The target was Methyltransferase-like 26 from Xenopus tropicalis, with the sequence: MLVAAAADRNKGPILEVLQQYVDPAAPKVRALEVASGTGQHCAHFAQALPNLHLVPSELDPHSRQSISAYISHWSLSNVEQPRTLDSSKSWETWGFSPNSLHLIICINMIHITEPSCTQGLFKGAGHLLMPGGVLFTYGPYSVNGILTPQSNVDFNISLKRRNPAWGIWDTSDLQNLATTCGMSLERMVDMPANNKCLIFRKK

The starting nanobody, numbered sequentially like the target, was: EVQLVESGGGLVQPGRSLTLSCAASGFTISDYTMGWYRQAPGKQRELVAAIDSLGTYYADSVKGRFTISRDNAKNSIYLQMNSLRPEDTALYYCAALYNDGTPGYWGQGTQVTVSS

This is the structural model for those sequences.
Amino acid sequence: MLVAAAADRNKGPILEVLQQYVDPAAPKVRALEVASGTGQHCAHFAQALPNLHLVPSELDPHSRQSISAYISHWSLSNVEQPRTLDSSKSWETWGFSPNSLHLIICINMIHITEPSCTQGLFKGAGHLLMPGGVLFTYGPYSVNGILTPQSNVDFNISLKRRNPAWGIWDTSDLQNLATTCGMSLERMVDMPANNKCLIFRKK
Amino acid sequence: EVQLVESGGGLVQPGRSLTLSCAASGFTISDYTMGWYRQAPGKQRELVAAIDSLGTYYADSVKGRFTISRDNAKNSIYLQMNSLRPEDTALYYCAALYNDGTPGYWGQGTQVTVSS
Repeated sequence: MLVAAAADRNKGPILEVLQQYVDPAAPKVRALEVASGTGQHCAHFAQALPNLHLVPSELDPHSRQSISAYISHWSLSNVEQPRTLDSSKSWETWGFSPNSLHLIICINMIHITEPSCTQGLFKGAGHLLMPGGVLFTYGPYSVNGILTPQSNVDFNISLKRRNPAWGIWDTSDLQNLATTCGMSLERMVDMPANNKCLIFRKK
Repeated sequence: EVQLVESGGGLVQPGRSLTLSCAASGFTISDYTMGWYRQAPGKQRELVAAIDSLGTYYADSVKGRFTISRDNAKNSIYLQMNSLRPEDTALYYCAALYNDGTPGYWGQGTQVTVSS
């Protein structure tokens, strides 16, 4: 089982926001997590939310092995084995029917990936979410062209130095992308450590 | 110019205590996750403790013995190391971490040696 210290610190605050979008009266809430990383988030969410049926995913086979280890260690019956998923590929290849998911979760991917991965995430969410379903994202974002504080500015510079295609997205650009995919930015939640949750709703 | 300057390392006997300090300049520590890493000879550098607005993190090997703290007014962080063991012997680094936990800035390190 791999451990990311950032995931250990942020899983609780993220859950506090996420649980608002998981109806406790619903018998089953079906969710896909894109870029599940070590598996710490999906394990934490699944333990806290018994009616959440979660499908984790990752491109990296070592990360998928870590996710499977968390499922086994905690005996999680509401988490499926991780899928290989590249969000830059057509959503038809992801293994889900259109309008079949209540929730899609993406934590710390958007700023550290090629733009085609983010475009594919939103396109996939637009097709795979049922009407009224939610795309839930977490990470650093700029707002109305303004990136704050200085640590986010420095981080963005470091990201672009590592790969010129990477970088922190502006909420207006994500809202425009969401609109083209039949979704709207419903809520923006300020999070500790200069991050935000962005909640996009499918109509 | 960004700098992180560690101090307080040294040679101590097992069971004793030591306090490490890290003074930051060129940036505001409250904007970052601040962390202590250590690297023992022949081992990979590992995160020992971290602190930010979300709270604290401790590696399992140091929980209950080490305490990280910060003083925003002095732009400094500290590591109180109690009940030191020979396996705590390492070069200790201060670091500023980005939002996703990757290190952005490093100090030069301060040596801690726990030996009879």

All structures and outcomes described here were predicted computationally, and none was measured in an experiment.

## Variant 1: I29V

The CDR1 substitution I29V ranked level with the starting design, which remained the template for further substitutions. Neither side chain made steady contact with the target, probably explaining the tolerance. Elsewhere, binder Ala50 gained contact with target Arg9, while binder Leu54 lost its packing against Arg9 and Asn10.

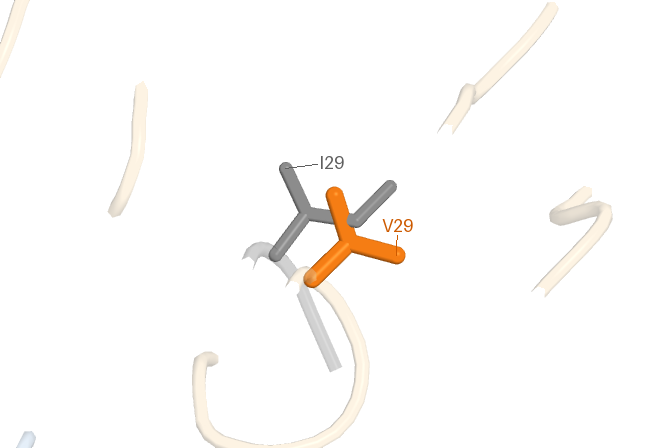
I29V is shown with the old side chain in gray and the new in orange; target residues, otherwise blue, are too distant to appear. Throughout, dashed lines are the polar contacts of just the one model drawn; the description keeps to bonds found in a majority of the models.

## Variant 2: D100V

D100V, in CDR3, was predicted to weaken binding greatly. Binder Asp100 had rested against target Phe155, whereas the valine variant could not be placed reliably. A hydrophobic residue might seem suited to a phenylalanine neighbour, so this contact alone did not explain the loss.

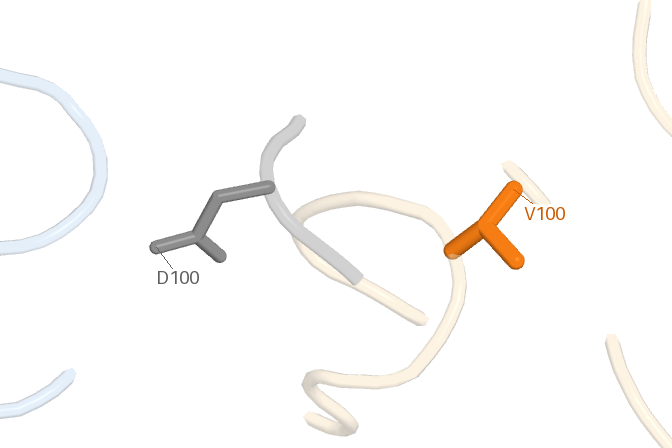
D100V is shown with the old binder superimposed on the new pose and no target residue within drawing range.

## Variant 3: L54K

With L54K in CDR2, the design ranked far lower. Binder Leu54 had packed against target Arg9, Asn10, Pro13, Pro192 and Ala193, and lysine left the binding mode uncertain. A positive charge was probably ill suited to a largely nonpolar patch bordered by an arginine.

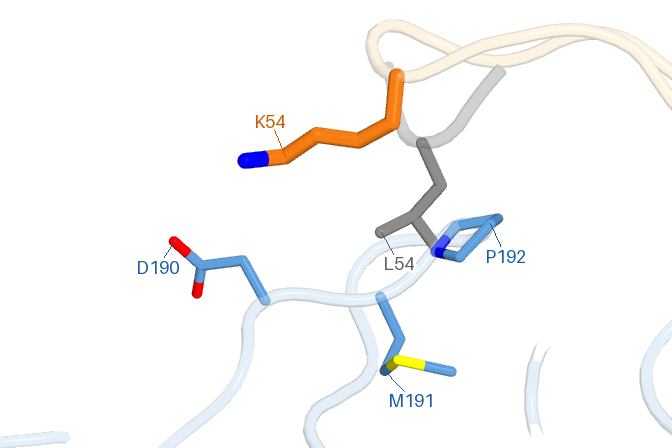
L54K is shown beside target Asp190, Met191 and Pro192, with the old binder overlaid on the new pose.

## Variant 4: D31N, Y57I, Y98S and T102V

Combining D31N, Y57I, Y98S and T102V gave a variant that severely underperformed in silico. In the template, binder Asp31 had contacted target Pro149, Ser151 and Asn194, and binder Tyr57 had covered target Ala5, Asp8 and Arg9. In CDR3, Tyr98 had lain against target Asp154, Phe155 and Ser158, with binder Thr102 grazing Phe155. No dependable pose emerged, and with all three loops altered, the cause could not be assigned.

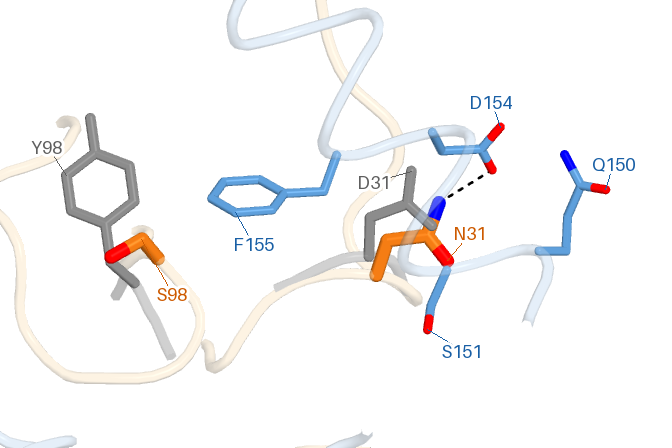
D31N and Y98S are shown in superposition near target Gln150, Ser151, Asp154 and Phe155.

## Variant 5: T33N

The CDR1 variant T33N was expected to be a weaker binder. Binder Thr33 had only brushed target Arg9, yet asparagine yielded no well-defined complex. So marginal a contact offered little explanation, although the β-branched threonine may have supported the local backbone conformation.

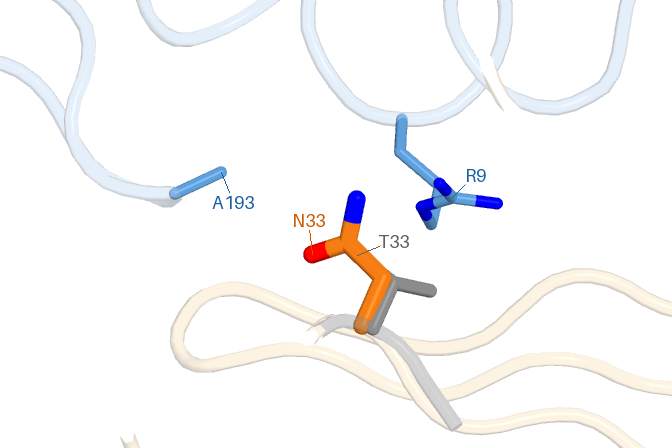
T33N is shown with target Arg9 and Ala193.

## Variant 6: D52F, S53L, L54K and T102S

Together, D52F, S53L, L54K and T102S ranked far below the template. Binder Asp52 had formed a salt bridge with target Arg9, and binder Ser53 a hydrogen bond to the backbone of target Ala193. Their hydrophobic replacements could supply neither, and no reliable pose was found. Because L54K had been very damaging alone, the result said little about the other substitutions.

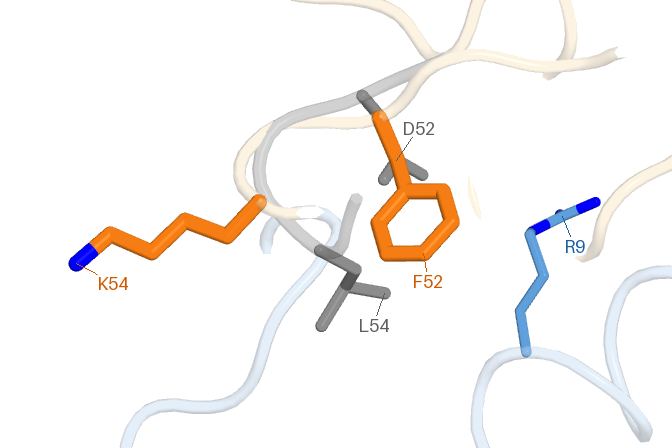
L54K and D52F are shown near target Arg9, with the old binder overlaid on the new pose.

## Variant 7: A50Y

A50Y, at the start of CDR2, underperformed in silico. Binder Ala50 had made only glancing contact with target Arg9, and the placement of the tyrosine variant was uncertain. There may have been too little room for an aromatic ring where a methyl group had sat.

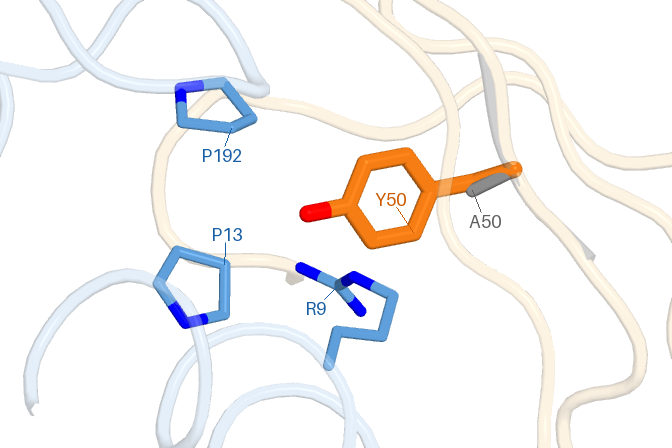
A50Y is shown in superposition with target Arg9, Pro13 and Pro192 nearby.

## Variant 8: Y57W

Predicted binding was essentially unchanged by Y57W in CDR2, and the substitution was not retained. Tryptophan covered target Ala5, Asp8 and Arg9, as tyrosine had, and added a hydrogen bond to Asp8. Among other changes, binder Asp52 lost its salt bridge to target Arg9, and binder Leu54 lost some packing. Gains and losses may have cancelled.

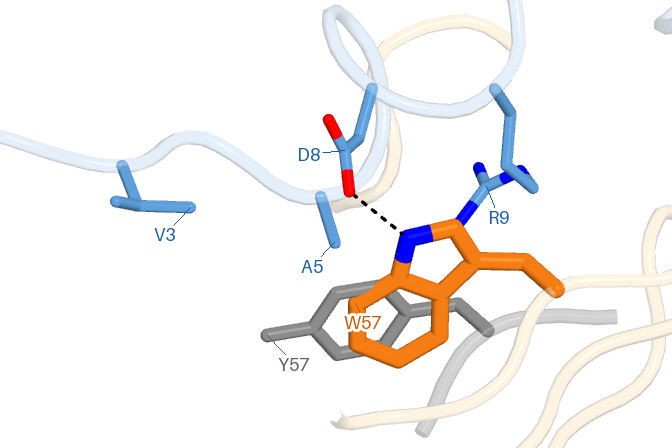
Y57W is shown against target Val3, Ala5, Asp8 and Arg9.

## Variant 9: Y98V

The CDR3 substitution Y98V was predicted to strengthen binding greatly, and this variant became the template. Binder Tyr98 had spanned target Asp154, Phe155 and Ser158, whereas valine packed against Phe155 alone.

The pose shifted as well. Binder Asp31 and Tyr32 gained contact with target Gln150, binder Asp52 exchanged its salt bridge with target Arg9 for packing against Pro192, and binder Leu54 left target Arg9 and Asn10. The compact valine plausibly allowed the nanobody to settle more favorably against the target helix bearing Gln150 and Phe155.

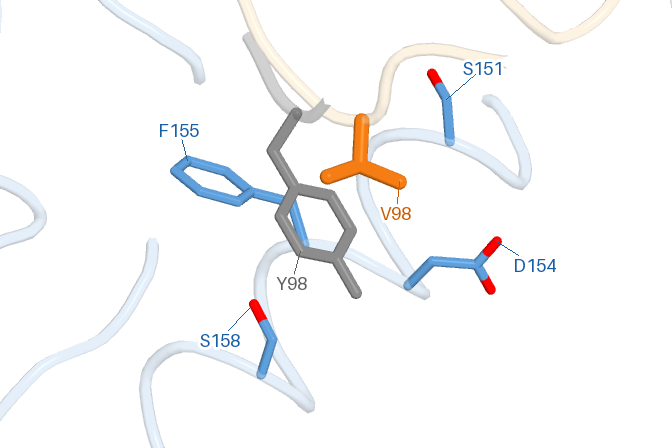
Y98V is shown with target Ser151, Asp154, Phe155 and Ser158.

## Variant 10: I29V, V98Y, N99G and G104A

A variant carrying I29V, V98Y, N99G and G104A ranked far lower than the new template. Binder Tyr98 resumed its former contacts, the backbone of binder Gly99 bonded to target Asn195, and binder positions 29 and 104 remained without steady contact. The pose moved again, restoring the salt bridge to target Arg9 but removing CDR1 packing on target Pro149 and Gln150. This resembled a reversal of Y98V, although the tyrosine's share was not isolated here.

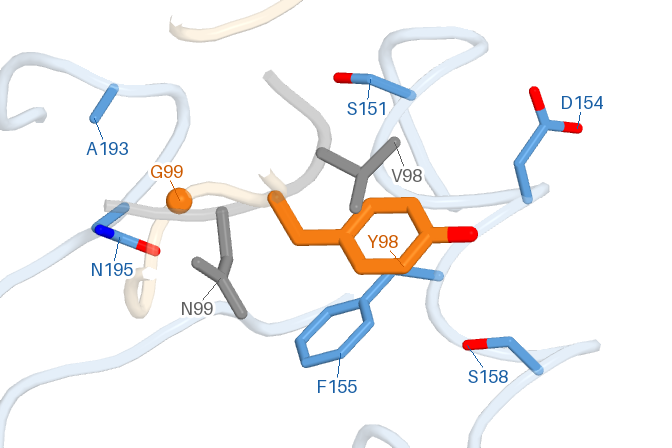
V98Y and N99G are shown among target Ser151, Asp154, Phe155, Ser158, Ala193 and Asn195.

## Variant 11: I29F, L54K, V98L and T102S

The set I29F, L54K, V98L and T102S was expected to give a much weaker binder. In the template, binder Leu54 now lay on target Asp190, Met191 and Pro192, and binder Val98 on target Phe155, while binder Ile29 and Thr102 had no stable partners. The variant could not be positioned with confidence. L54K was a plausible contributor, given its earlier effect alone.

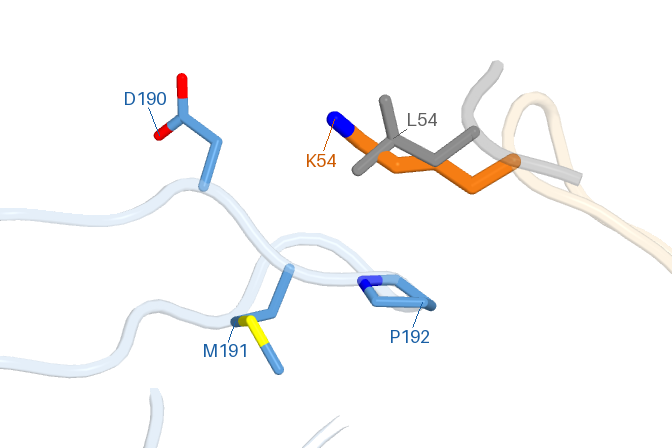
L54K is shown beside target Asp190, Met191 and Pro192.

## Variant 12: V98L

On its own, V98L was predicted to weaken binding. Leucine still met target Phe155, but neighbouring CDR3 contacts were rearranged. Binder Asn99 gained interactions with target Pro140, Asn152 and Asn195, while binder Asp100 lost hydrogen bonds to target Arg9, Asn10 and Tyr138. As valine had also surpassed tyrosine, the site appeared to prefer a compact hydrophobic side chain to a longer one.

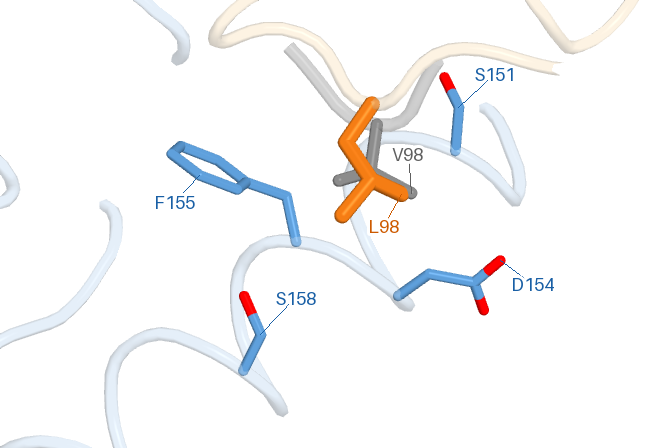
V98L is shown with target Ser151, Asp154, Phe155 and Ser158.

## Variant 13: L54Y

L54Y outperformed the template in silico and was carried forward. Binder Leu54 had contacted target Asp190, Met191 and Pro192; tyrosine kept Met191 and Pro192 and reached target Pro13, while binder Asp52 lost its packing on Pro192. Aromatic rings stack well against proline, which may explain why this patch favored tyrosine over leucine and had accepted lysine so poorly.

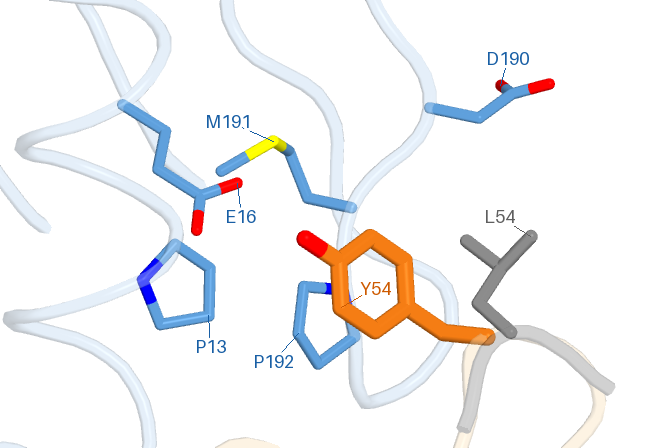
L54Y is shown among target Pro13, Glu16, Asp190, Met191 and Pro192.

## Variant 14: N99W

Introducing N99W into CDR3 produced a design that ranked far lower. Binder Asn99 had packed against target Phe155, but no trustworthy pose was obtained with tryptophan. The indole was probably too bulky for the space between the loop and the target.

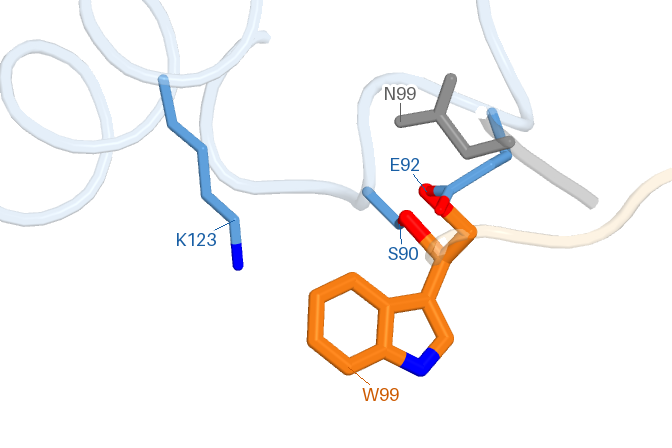
N99W is shown near target Ser90, Glu92 and Lys123, with the old binder overlaid on the new pose.

## Variant 15: D31Y, T33N, G101E and Y105H

A large loss of binding was predicted for the combination of D31Y, T33N, G101E and Y105H. Binder Asp31 had packed against target Pro149 and Gln150, binder Tyr105 had hydrogen-bonded to target Asp154, and binder Thr33 and Gly101 had lightly touched target Arg9. The variant had no clear binding mode. T33N had been unfavorable alone, and disturbance of the contacts along the target helix may have added to the cost.

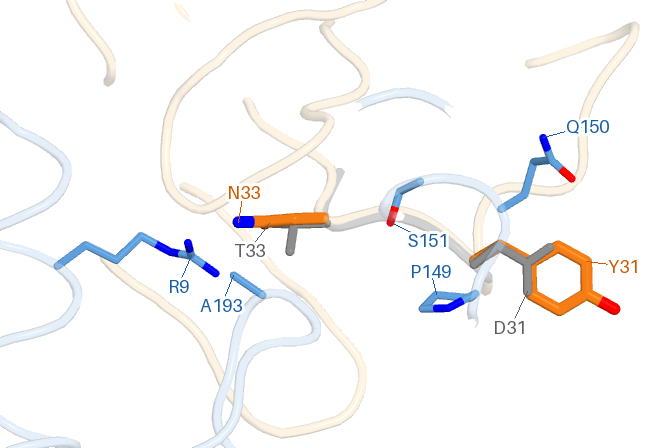
D31Y and T33N are shown with target Arg9, Pro149, Gln150, Ser151 and Ala193.

## Variant 16: N99G

N99G performed about as well as the template in silico and was not adopted at this step. Where binder Asn99 had packed on target Phe155, glycine merely skimmed Phe155 and Ala193. Binder Val98 gained contact with target Ser151, while binder Tyr54 lost target Met191 and binder Asp100 lost its bond to target Asn195. The asparagine side chain therefore seemed dispensable.

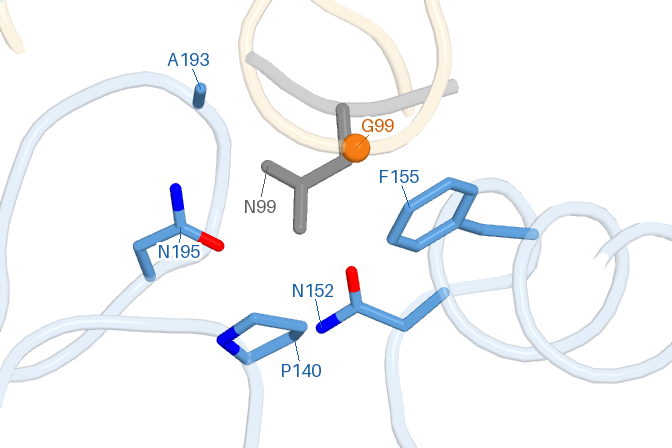
N99G is shown among target Pro140, Asn152, Phe155, Ala193 and Asn195.

## Variant 17: G101Y

The CDR3 variant G101Y ranked lower than the template. Binder Gly101 had been in marginal contact with target Ala6 and Arg9. Tyrosine packed against Arg9, but binder Tyr54 lost contact with target Pro13. In this loop sequence, accommodating the ring may have cost more than its packing returned.

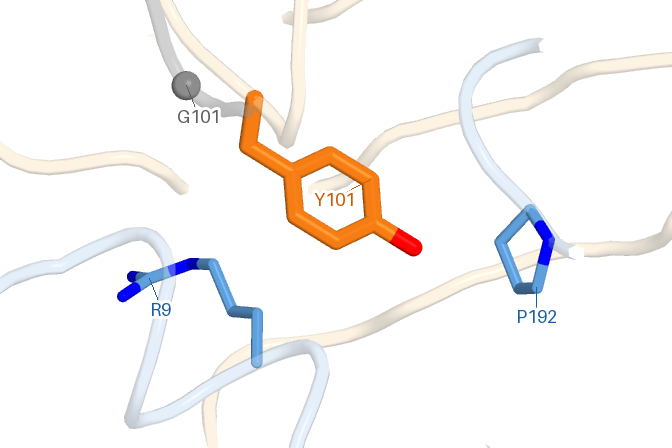
G101Y is shown beside target Arg9 and Pro192.

## Variant 18: N99G, G101Y, T102I and G104A

Applied jointly, N99G, G101Y, T102I and G104A were expected to yield a stronger binder, and all four entered the template. Binder Tyr101 lay against target Arg9 and Ala193, and binder Ile102 packed on target Phe155, which threonine had scarcely reached. Binder Val98 gained target Ser151, while binder Gly99 made only faint contacts and Ala104 no steady ones.

Since N99G alone had been neutral and G101Y unfavorable, the gain presumably arose from the other substitutions or from their interplay. Isoleucine may have replaced the packing given up by Asn99, and glycine may have helped the loop accommodate tyrosine, but no variant separated these possibilities.

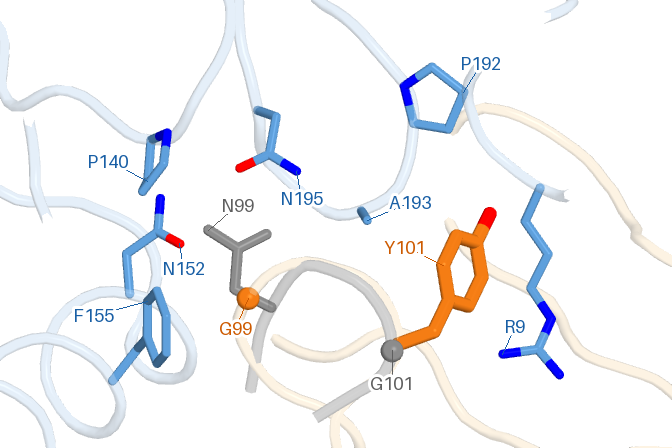
N99G and G101Y are shown with target Arg9, Pro140, Asn152, Phe155, Pro192, Ala193 and Asn195.

## Variant 19: D31T, D52L, G99F and Y101D

The variant with D31T, D52L, G99F and Y101D underperformed in silico by a wide margin. Binder Asp31 had engaged target Pro149 and Gln150, binder Asp52 had bonded to the backbone of target Ala193, and binder Tyr101 had covered target Arg9 and Ala193. No convincing pose remained. Phenylalanine at binder position 99 may have caused crowding, as proposed for tryptophan, but the individual effects were unresolved.

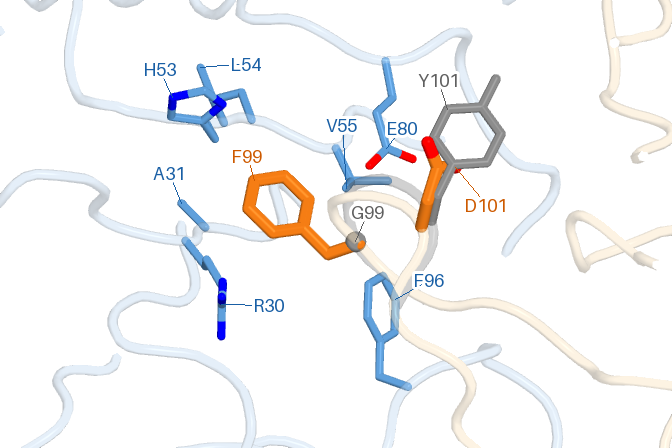
G99F and Y101D are shown in superposition near target Arg30, Ala31, His53, Leu54, Val55, Glu80 and Phe96.

## The final design and the preferences of the target

The best design was variant 18, which carried L54Y, Y98V, N99G, G101Y, T102I and G104A. It ranked far higher than the starting nanobody, and its interface was predicted with confidence.

Its sequence was: EVQLVESGGGLVQPGRSLTLSCAASGFTISDYTMGWYRQAPGKQRELVAAIDSYGTYYADSVKGRFTISRDNAKNSIYLQMNSLRPEDTALYYCAALVGDYIPAYWGQGTQVTVSS

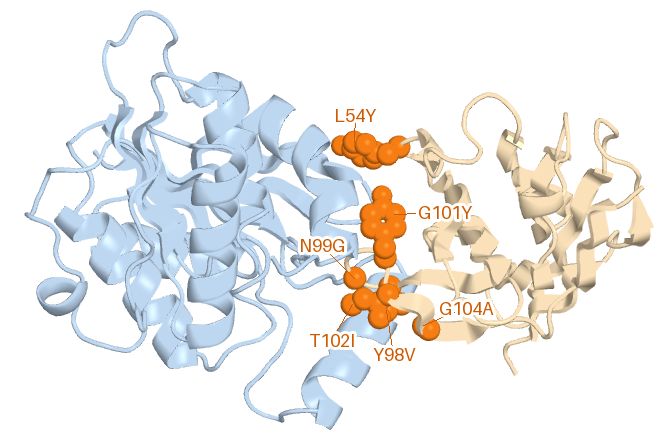
The final complex is shown with the target in pale blue, the binder in pale orange and the side chains that differ from the start as orange spheres.

The predictions most clearly favored a compact hydrophobic residue at binder position 98, facing target Ser151 and Phe155, and an aromatic residue at binder position 54, beside target Met191 and Pro192. They also favored keeping binder Asp100, whose polar side chain suited a site where it finally hydrogen-bonded to target Asn10, Asn108, Tyr138 and Asn195. Binder Tyr101 against target Arg9 and binder Ile102 against target Phe155 were supported only as a set with Gly99 and Ala104.

The remaining modelled contacts were less directly examined. Binder Asp31 packed on target Pro149 and Gln150 and bonded through its backbone to Ser151 and Asn194, while binder Tyr32 and Tyr105 hydrogen-bonded to target Asp154. Binder Asp52 bonded to the backbone of target Ala193, and binder Leu47 and Tyr57 rested on target Arg9, with tryptophan tolerated at position 57 in the starting design. A salt bridge to Arg9 did not appear necessary.

In the templates where they were tried, the predictions disfavored lysine at binder position 54, leucine or tyrosine in place of valine at 98, a bulky aromatic at 99 and valine at 100, as well as asparagine at 33 and tyrosine at 50.